Nanobody edits against a DUF4258 domain-containing protein

The binder covers a strand surface of mixed aromatic, aliphatic and charged side chains, along with neighbouring helical arginines and part of the C-terminal loop. This surface belongs to a DUF4258 domain-containing protein from unclassified Elusimicrobiota. All structures and binding effects here are computed, so they are plausible estimates rather than measurements.

Target sequence: MVVTYTKHCEIRIKQRNLKKSYIEQTVLKPDKTIDSFGKRKLAQKKLFDKTLEVVFIQENNDFIIITAYWLTEVKE

Starting nanobody: EVQLVESGGGLVQAGESLRLSCAASGSLSNVEFWGWYRQPPGKQREGVAAIDANGEKLYAESVKGRFAISKANAKNTVYLQMNSLRPEDTAVYYCKVLDDDLAYWGQGTQVTVSS

Predicted structure:
């Protein structure tokens, strides 16, 4: 299993002060996944008091991380 | 605080058209992309269409040629024109925006297409 980050993703991770460990937890054990465009998928995982969403491509056991960002969710 | 509000959903017959709108109720600073997703009954949410800051558009294969995404940056609004609707297009439709380093999802609007 190999987790690879695109150049775009490396820039965004730095800008957003995201840790790769959060991203890897999210794609390996997501709370929810969504099919996106082409070969891309979205993985979501609640971490602390926020949800991380990771855009990735999975080929066999390997993951290519395209980007990641936090979500806000509506709650009562 | 930003909220996305979808509108324009409803009940229509197959072959008809609908236009969905999604407007942000707060300030957006640097929109990277807008997206439309849908969740059919009993299925997982799936991507429908997206438009990025450069105006580049993506569509799911099942909607190409029938749906058109567009945006009005001055209104912080994204649109989805849905033509030649089919019963399998029945779903709750959600919009999403990635603004700077934070993404927001809307609460969804129901689209029902009867045969």
């Amino acid at each position: 299993m190999v987790v690879t980050y695109t150049k775009h993703c490396e820039i965004r991770i730095k800008q957003r002060n995201l840790k790769k460990s959060y991203i890897e937890q999210t794609v390996l054990k997501p709370d929810k996944t969504i099919d996106s465009f082409g070969k891309r998928k979205l993985a979501q995982k609640k971490l602390f008091d926020k949800t991380l969403e990771v855009v990735f491509i999975q080929e066999n056991n390997d993951f290519i991380i395209i980007t990641a960002y936090w979500l806000t969710e509506v709650k009562e | 605080e930003v909220q996305l509000v979808e509108s324009g959903g409803g009940l229509v017959q197959a072959g008809e058209s609908l236009r969905l709108s999604c407007a942000a109720s707060g300030s957006l600073s640097n929109v990277e992309f807008w997206g439309w997703y849908r969740q059919p009954p009993g299925k997982q949410r799936e991507g429908v269409a997206a438009i990025d800051a450069n105006g580049e558009k993506l569509y799911a294969e099942s909607v190409k040629g029938r749906f058109a995404i567009s945006k009005a940056n001055a209104k912080n609004t994204v649109y989805l024109q849905m033509n030649s609707l089919r019963p399998e297009d029945t779903a709750v439709y959600y919009c999403k925006v990635l603004d700077d380093d934070l993404a927001y999802w809307g609460q969804g609007t129901q689209v029902t297409v009867s045969s």

Numbering is sequential along each chain, not by an antibody scheme. At the start, CDR3 runs along target Tyr69 to Thr72, CDR1 reaches target Arg12 and Arg16, and CDR2 meets target Phe37. The framework rests on target Ile34, Leu42 and Leu71. Each round edits the current lead and is compared with it.

1. A50M leaves predicted binding about the same. Ala50 in CDR2 sits against target Phe37, but the methionine variant has no reliable pose to show how the longer side chain fits. The starting design remains the current lead.

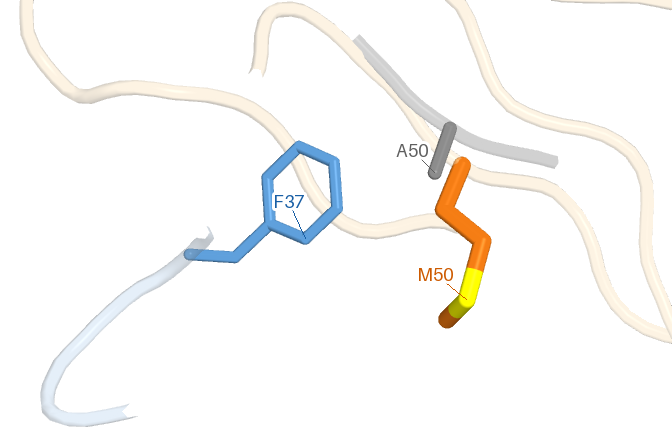
A50M beside target Phe37, with the old side chain gray, the new one orange and target residues blue. Dashes in these pictures mark polar contacts in a single prediction; some don't hold up in repeat predictions, and the text doesn't count them.

2. D101Q ranks level with the current lead. Asp101 in CDR3 lies against target Arg16, and glutamine removes its negative charge. That charge may matter little, though the variant's placement is too uncertain to tell. Asp101 stays.

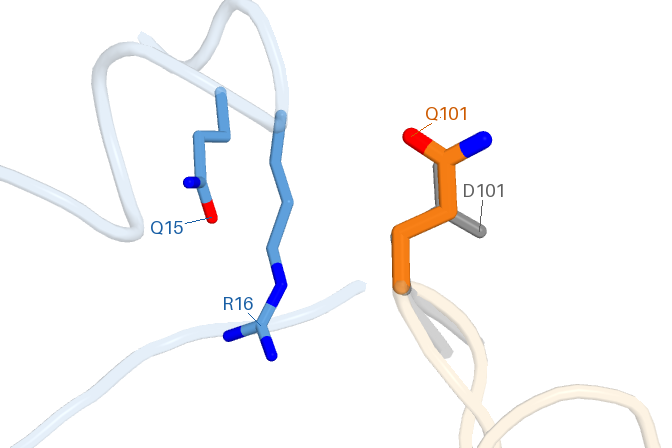
D101Q with target Gln15 and Arg16.

3. D101E and A103V together are predicted to impair binding. In the current lead, Asp101 touches target Arg16, while Ala103, also in CDR3, touches target Tyr69 and forms backbone hydrogen bonds with target Trp70 and Thr72. The variant cannot be placed confidently, and this round does not separate the edits. Both are dropped.

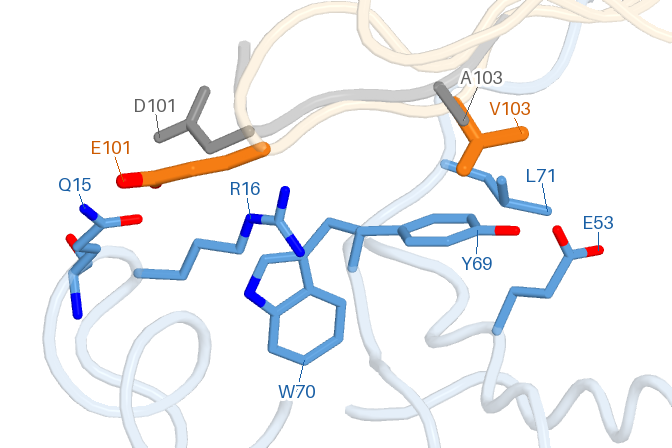
D101E and A103V laid onto the earlier design's pose, near target Gln15, Arg16, Tyr69 and Trp70.

4. A103V alone ranks worse, so it could account for the previous result. Its contacts are uncertain, but a branched side chain may crowd the place where binder and target backbones pair. Ala103 stays.

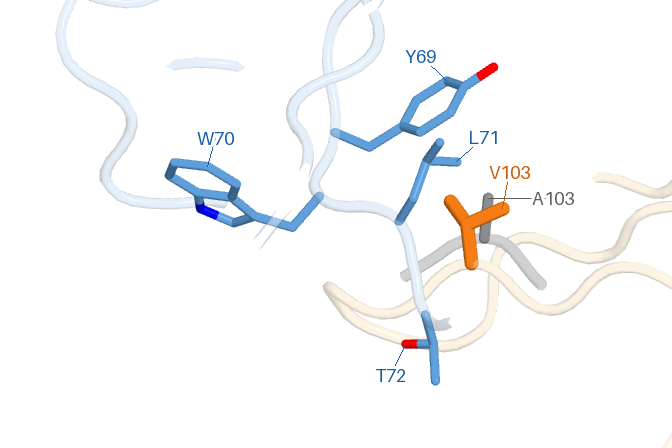
A103V with target Tyr69, Trp70, Leu71 and Thr72.

5. A103G is predicted to improve binding. Glycine gives up the contact with target Tyr69 but keeps the backbone hydrogen bonds to target Trp70 and Thr72. In the framework, Tyr37 gains packing and a hydrogen bond with target Ser36, and Trp105 reaches target Leu42. Removing the methyl group may let the surfaces settle closer. Gly103 is carried forward.

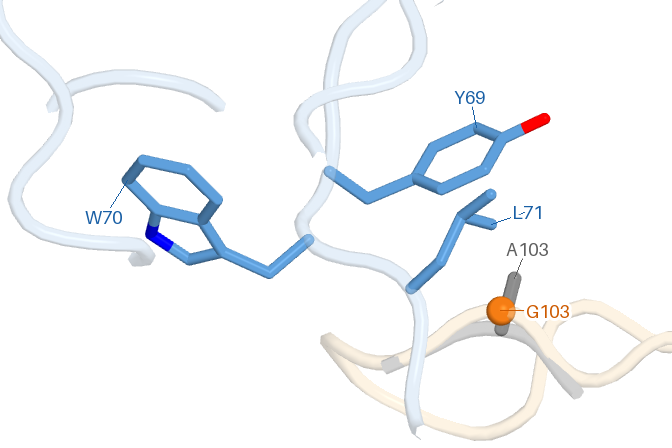
A103G with target Tyr69, Trp70 and Leu71.

6. With A50S and G103S, the design ranks far worse. The edits put hydroxyl groups where the binder meets target Phe37 and where it pairs with target Trp70 and Thr72. No dependable pose emerges. Crowding at position 103 would fit rounds 4 and 5, but A50S may also contribute. Neither is kept.

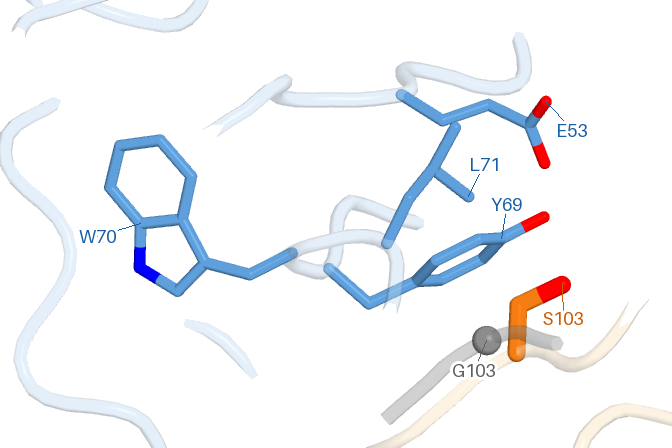
G103S with target Glu53, Tyr69, Trp70 and Leu71.

7. L58E is predicted to boost binding. Leu58 in CDR2 rests against target Phe37, and glutamate preserves that contact while adding a salt bridge to target Arg40. Its methylene groups can lie on the ring while its carboxylate meets the positive charge, a likely reason for the gain. Binder Trp105 also picks up contact with target Glu53. Glu58 joins the current lead.

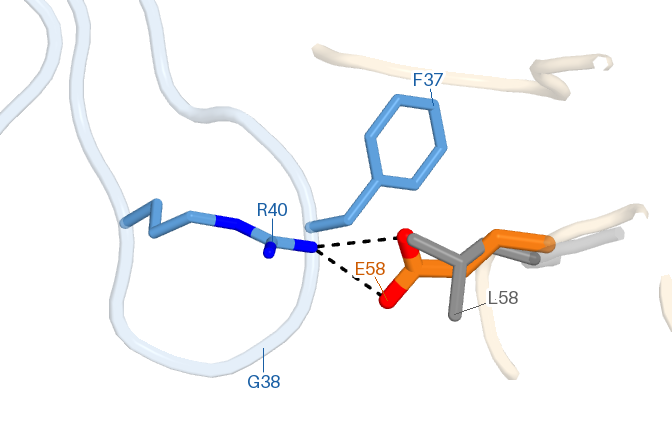
L58E with target Phe37, Gly38 and Arg40.

8. A53S plus D101Y ranks better. Binder position 53, in CDR2, has no persistent target contact with either side chain. Asp101, which by now forms a salt bridge with target Arg16, gives way to a tyrosine lying against target Gln15, and binder Asp100 gains a backbone hydrogen bond to Arg16. The visible changes are in CDR3, but neither edit is tested alone. Both are carried forward.

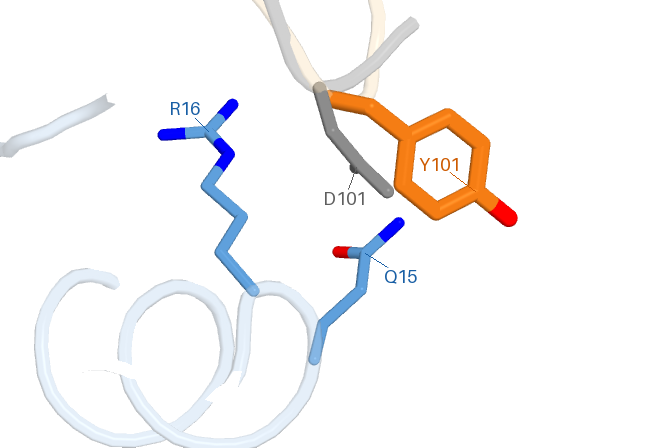
D101Y with target Gln15 and Arg16.

9. G103A with Y104F is predicted to diminish binding sharply. Ala103 regains contact with target Tyr69 but loses the backbone hydrogen bond to target Thr72, while Phe104 touches Thr72 as the tyrosine does. Binder Tyr37 lets go of target Ser36, and binder Trp105 of target Glu53, although binder Tyr101 gains contact with target Arg16. This partly reverses round 5 and suggests the methyl group is costly, without clearing Y104F. Both are dropped.

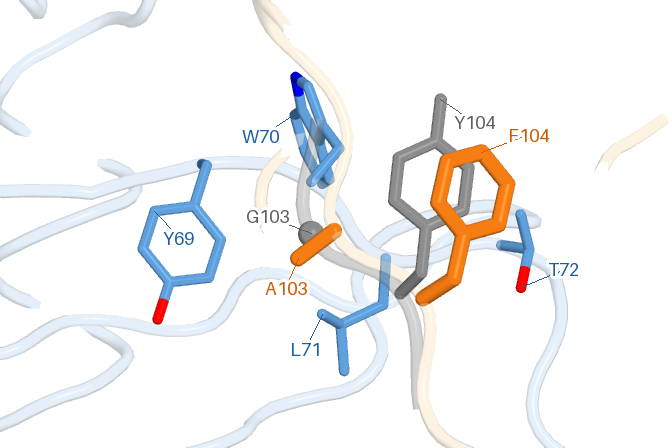
G103A and Y104F with target Tyr69, Trp70, Leu71 and Thr72.

10. The variant carrying V31I and L102A is predicted to bind more tightly. Position 31 in CDR1 makes no lasting target contact before or after. Leu102 in CDR3 leans on target Trp70 and Thr72, whereas alanine only grazes them and Tyr69. The binder's N-terminus now engages the target's tail: Val2 pairs backbones with target Lys75, Gln3 lies against that lysine, and Leu4 meets target Val74. Binder Arg45 loses a backbone hydrogen bond to target Asp35. A smaller residue at 102 may let the tail settle, though the edits are not separated. Both enter the current lead.

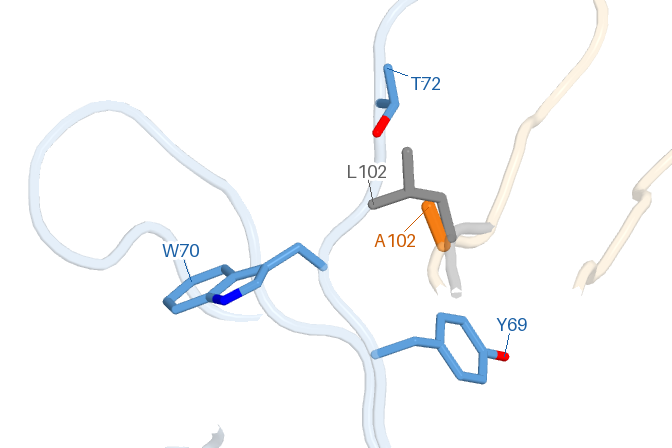
L102A with target Tyr69, Trp70 and Thr72.

11. F33T makes little difference to predicted binding. Phe33 in CDR1 only brushes target Phe37 at this stage, and threonine has no regular contact, so the ring seems to contribute little. Binder Lys96 gains packing against target Tyr69, while binder Tyr37 loses it against target Phe37. Phe33 stays.

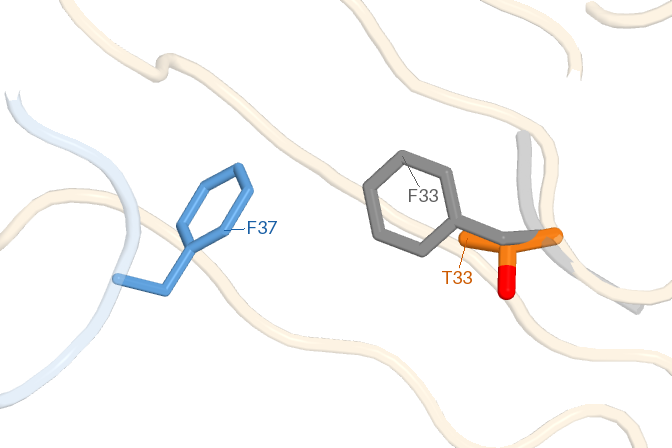
F33T with target Phe37.

12. E32P and Y101W give a design predicted to bind more weakly. Glu32 in CDR1 forms salt bridges with target Arg12 and Arg16, and proline offers nothing in their place. Trp101 touches target Gln15 as the tyrosine does, while binder Asp99 loses its backbone hydrogen bond to Arg16. Lost charge pairing is the likelier cause, but it is not isolated. Neither edit is kept.

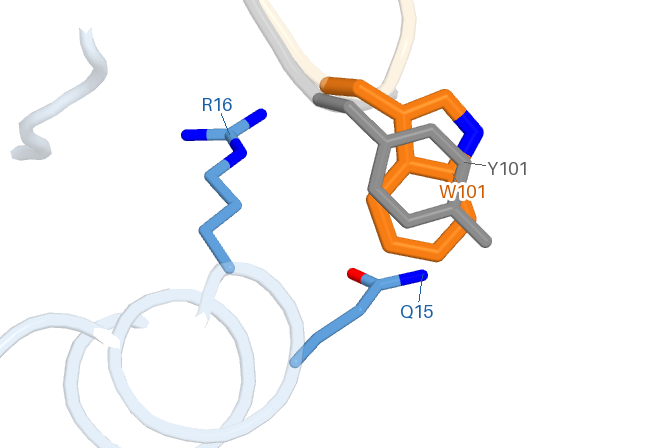
Y101W with target Gln15 and Arg16.

13. S29G leaves the ranking essentially unchanged. Neither residue at this CDR1 position holds a contact with the target, which fits the result. Ser29 stays.

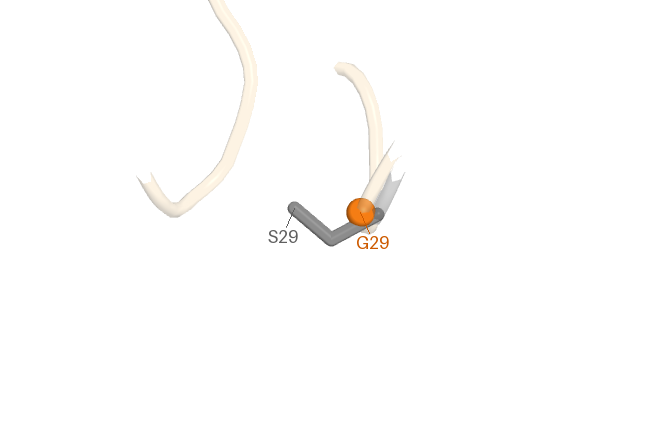
S29G, with no target residue near enough to draw.

14. Y101E is predicted to bind about as well as the current lead. The tyrosine's packing against target Gln15 is replaced by glancing contact with target Arg16 and Tyr69. An aromatic ring thus seems unnecessary here, which cautions against crediting it for round 8. Tyr101 is retained.

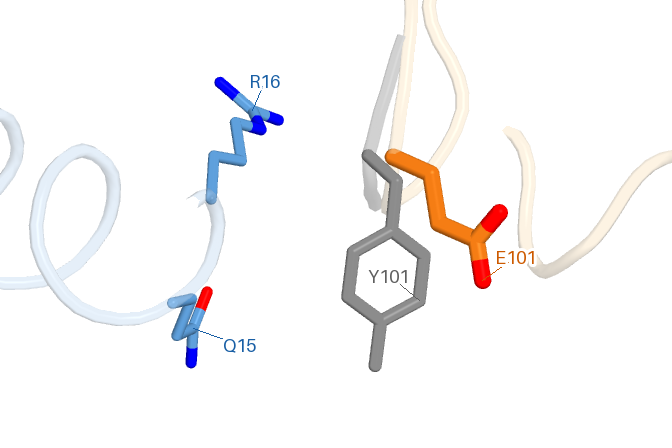
Y101E with target Gln15 and Arg16.

15. K96S is predicted to impair binding. Lys96 in CDR3 forms a salt bridge with target Glu53 and a hydrogen bond to target Tyr69. Serine makes neither, presumably because it lacks both the reach and the charge. Lys96 stays.

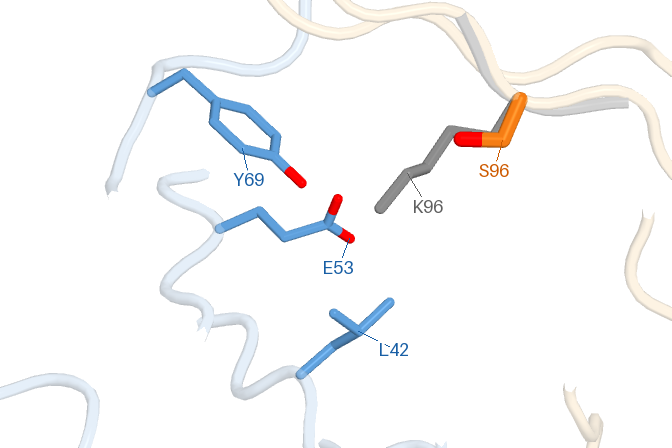
K96S with target Leu42, Glu53 and Tyr69.

16. L98Y ranks far worse. Leu98 in CDR3 sits against target Tyr69, and tyrosine keeps that contact while adding target Thr67. However, binder Val2, Gln3 and Leu4 lose their hold on target Val74 and Lys75. The larger ring may shift the binder enough that a local gain costs distant contacts. Leu98 is retained.

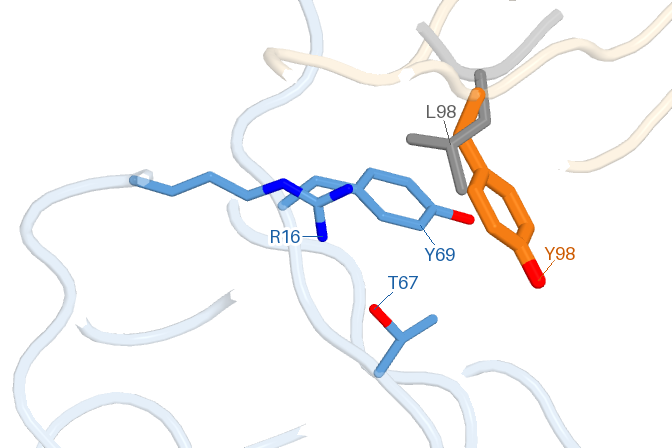
L98Y with target Arg16, Thr67 and Tyr69.

17. Y104Q is predicted to diminish binding. Tyr104 in CDR3 lies across target Thr72 and Val74. Glutamine still touches Val74 and hydrogen-bonds to Thr72, but binder Val2, Gln3 and Leu4 again lose their contacts. The broad ring may help hold the target's tail in place. The edit is dropped.

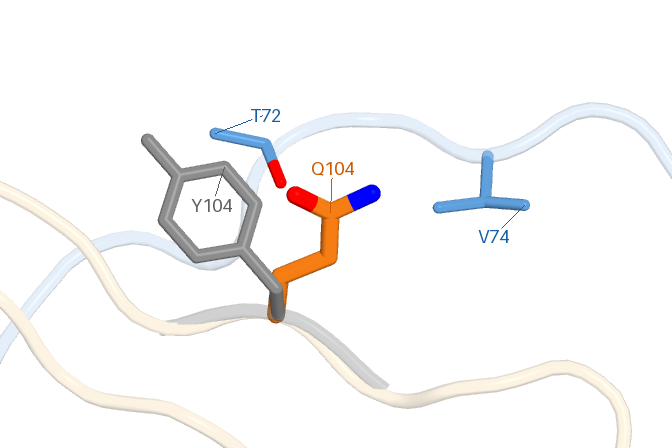
Y104Q with target Thr72 and Val74.

The best design is the one from round 10, carrying V31I, A53S, L58E, D101Y, L102A and A103G. It ranks far better than the start, and its interface is predicted with confidence.

Final nanobody: EVQLVESGGGLVQAGESLRLSCAASGSLSNIEFWGWYRQPPGKQREGVAAIDSNGEKEYAESVKGRFAISKANAKNTVYLQMNSLRPEDTAVYYCKVLDDYAGYWGQGTQVTVSS

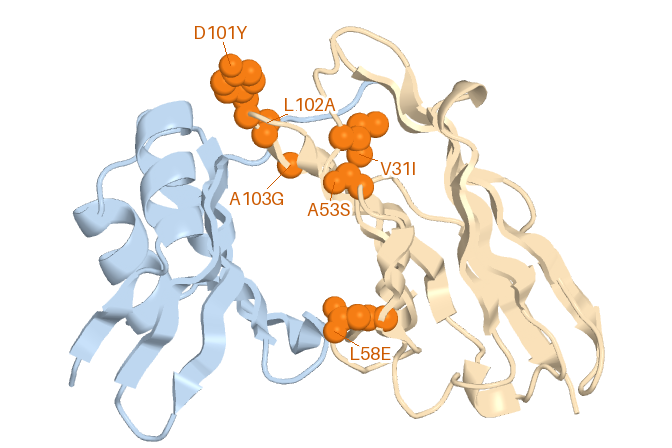
The final complex, with the target pale blue, the binder pale orange and side chains that differ from the start as orange spheres.

The predictions favor a binder whose CDR3 backbone pairs with target Trp70 and Thr72, with glycine at position 103. Around it, they favor leucine at 98 against target Tyr69 and tyrosine at 104 over target Thr72 and Val74. Alanine at 102, tested only with Ile31, accompanies contact between the binder's N-terminus and the target's tail. Framework Tyr37 and Trp105 cover target Ile34 and Leu42, though no round edits them.

They also favor long, complementary charged side chains: binder Glu58 for target Arg40, binder Lys96 for target Glu53 and, less directly shown, binder Glu32 for target Arg12 and Arg16. Binder positions 29, 33 and 101 appear more tolerant. The predictions argue against any side chain at 103, a bulky ring at 98, replacing the ring at 104 with glutamine, and removing those charge partners.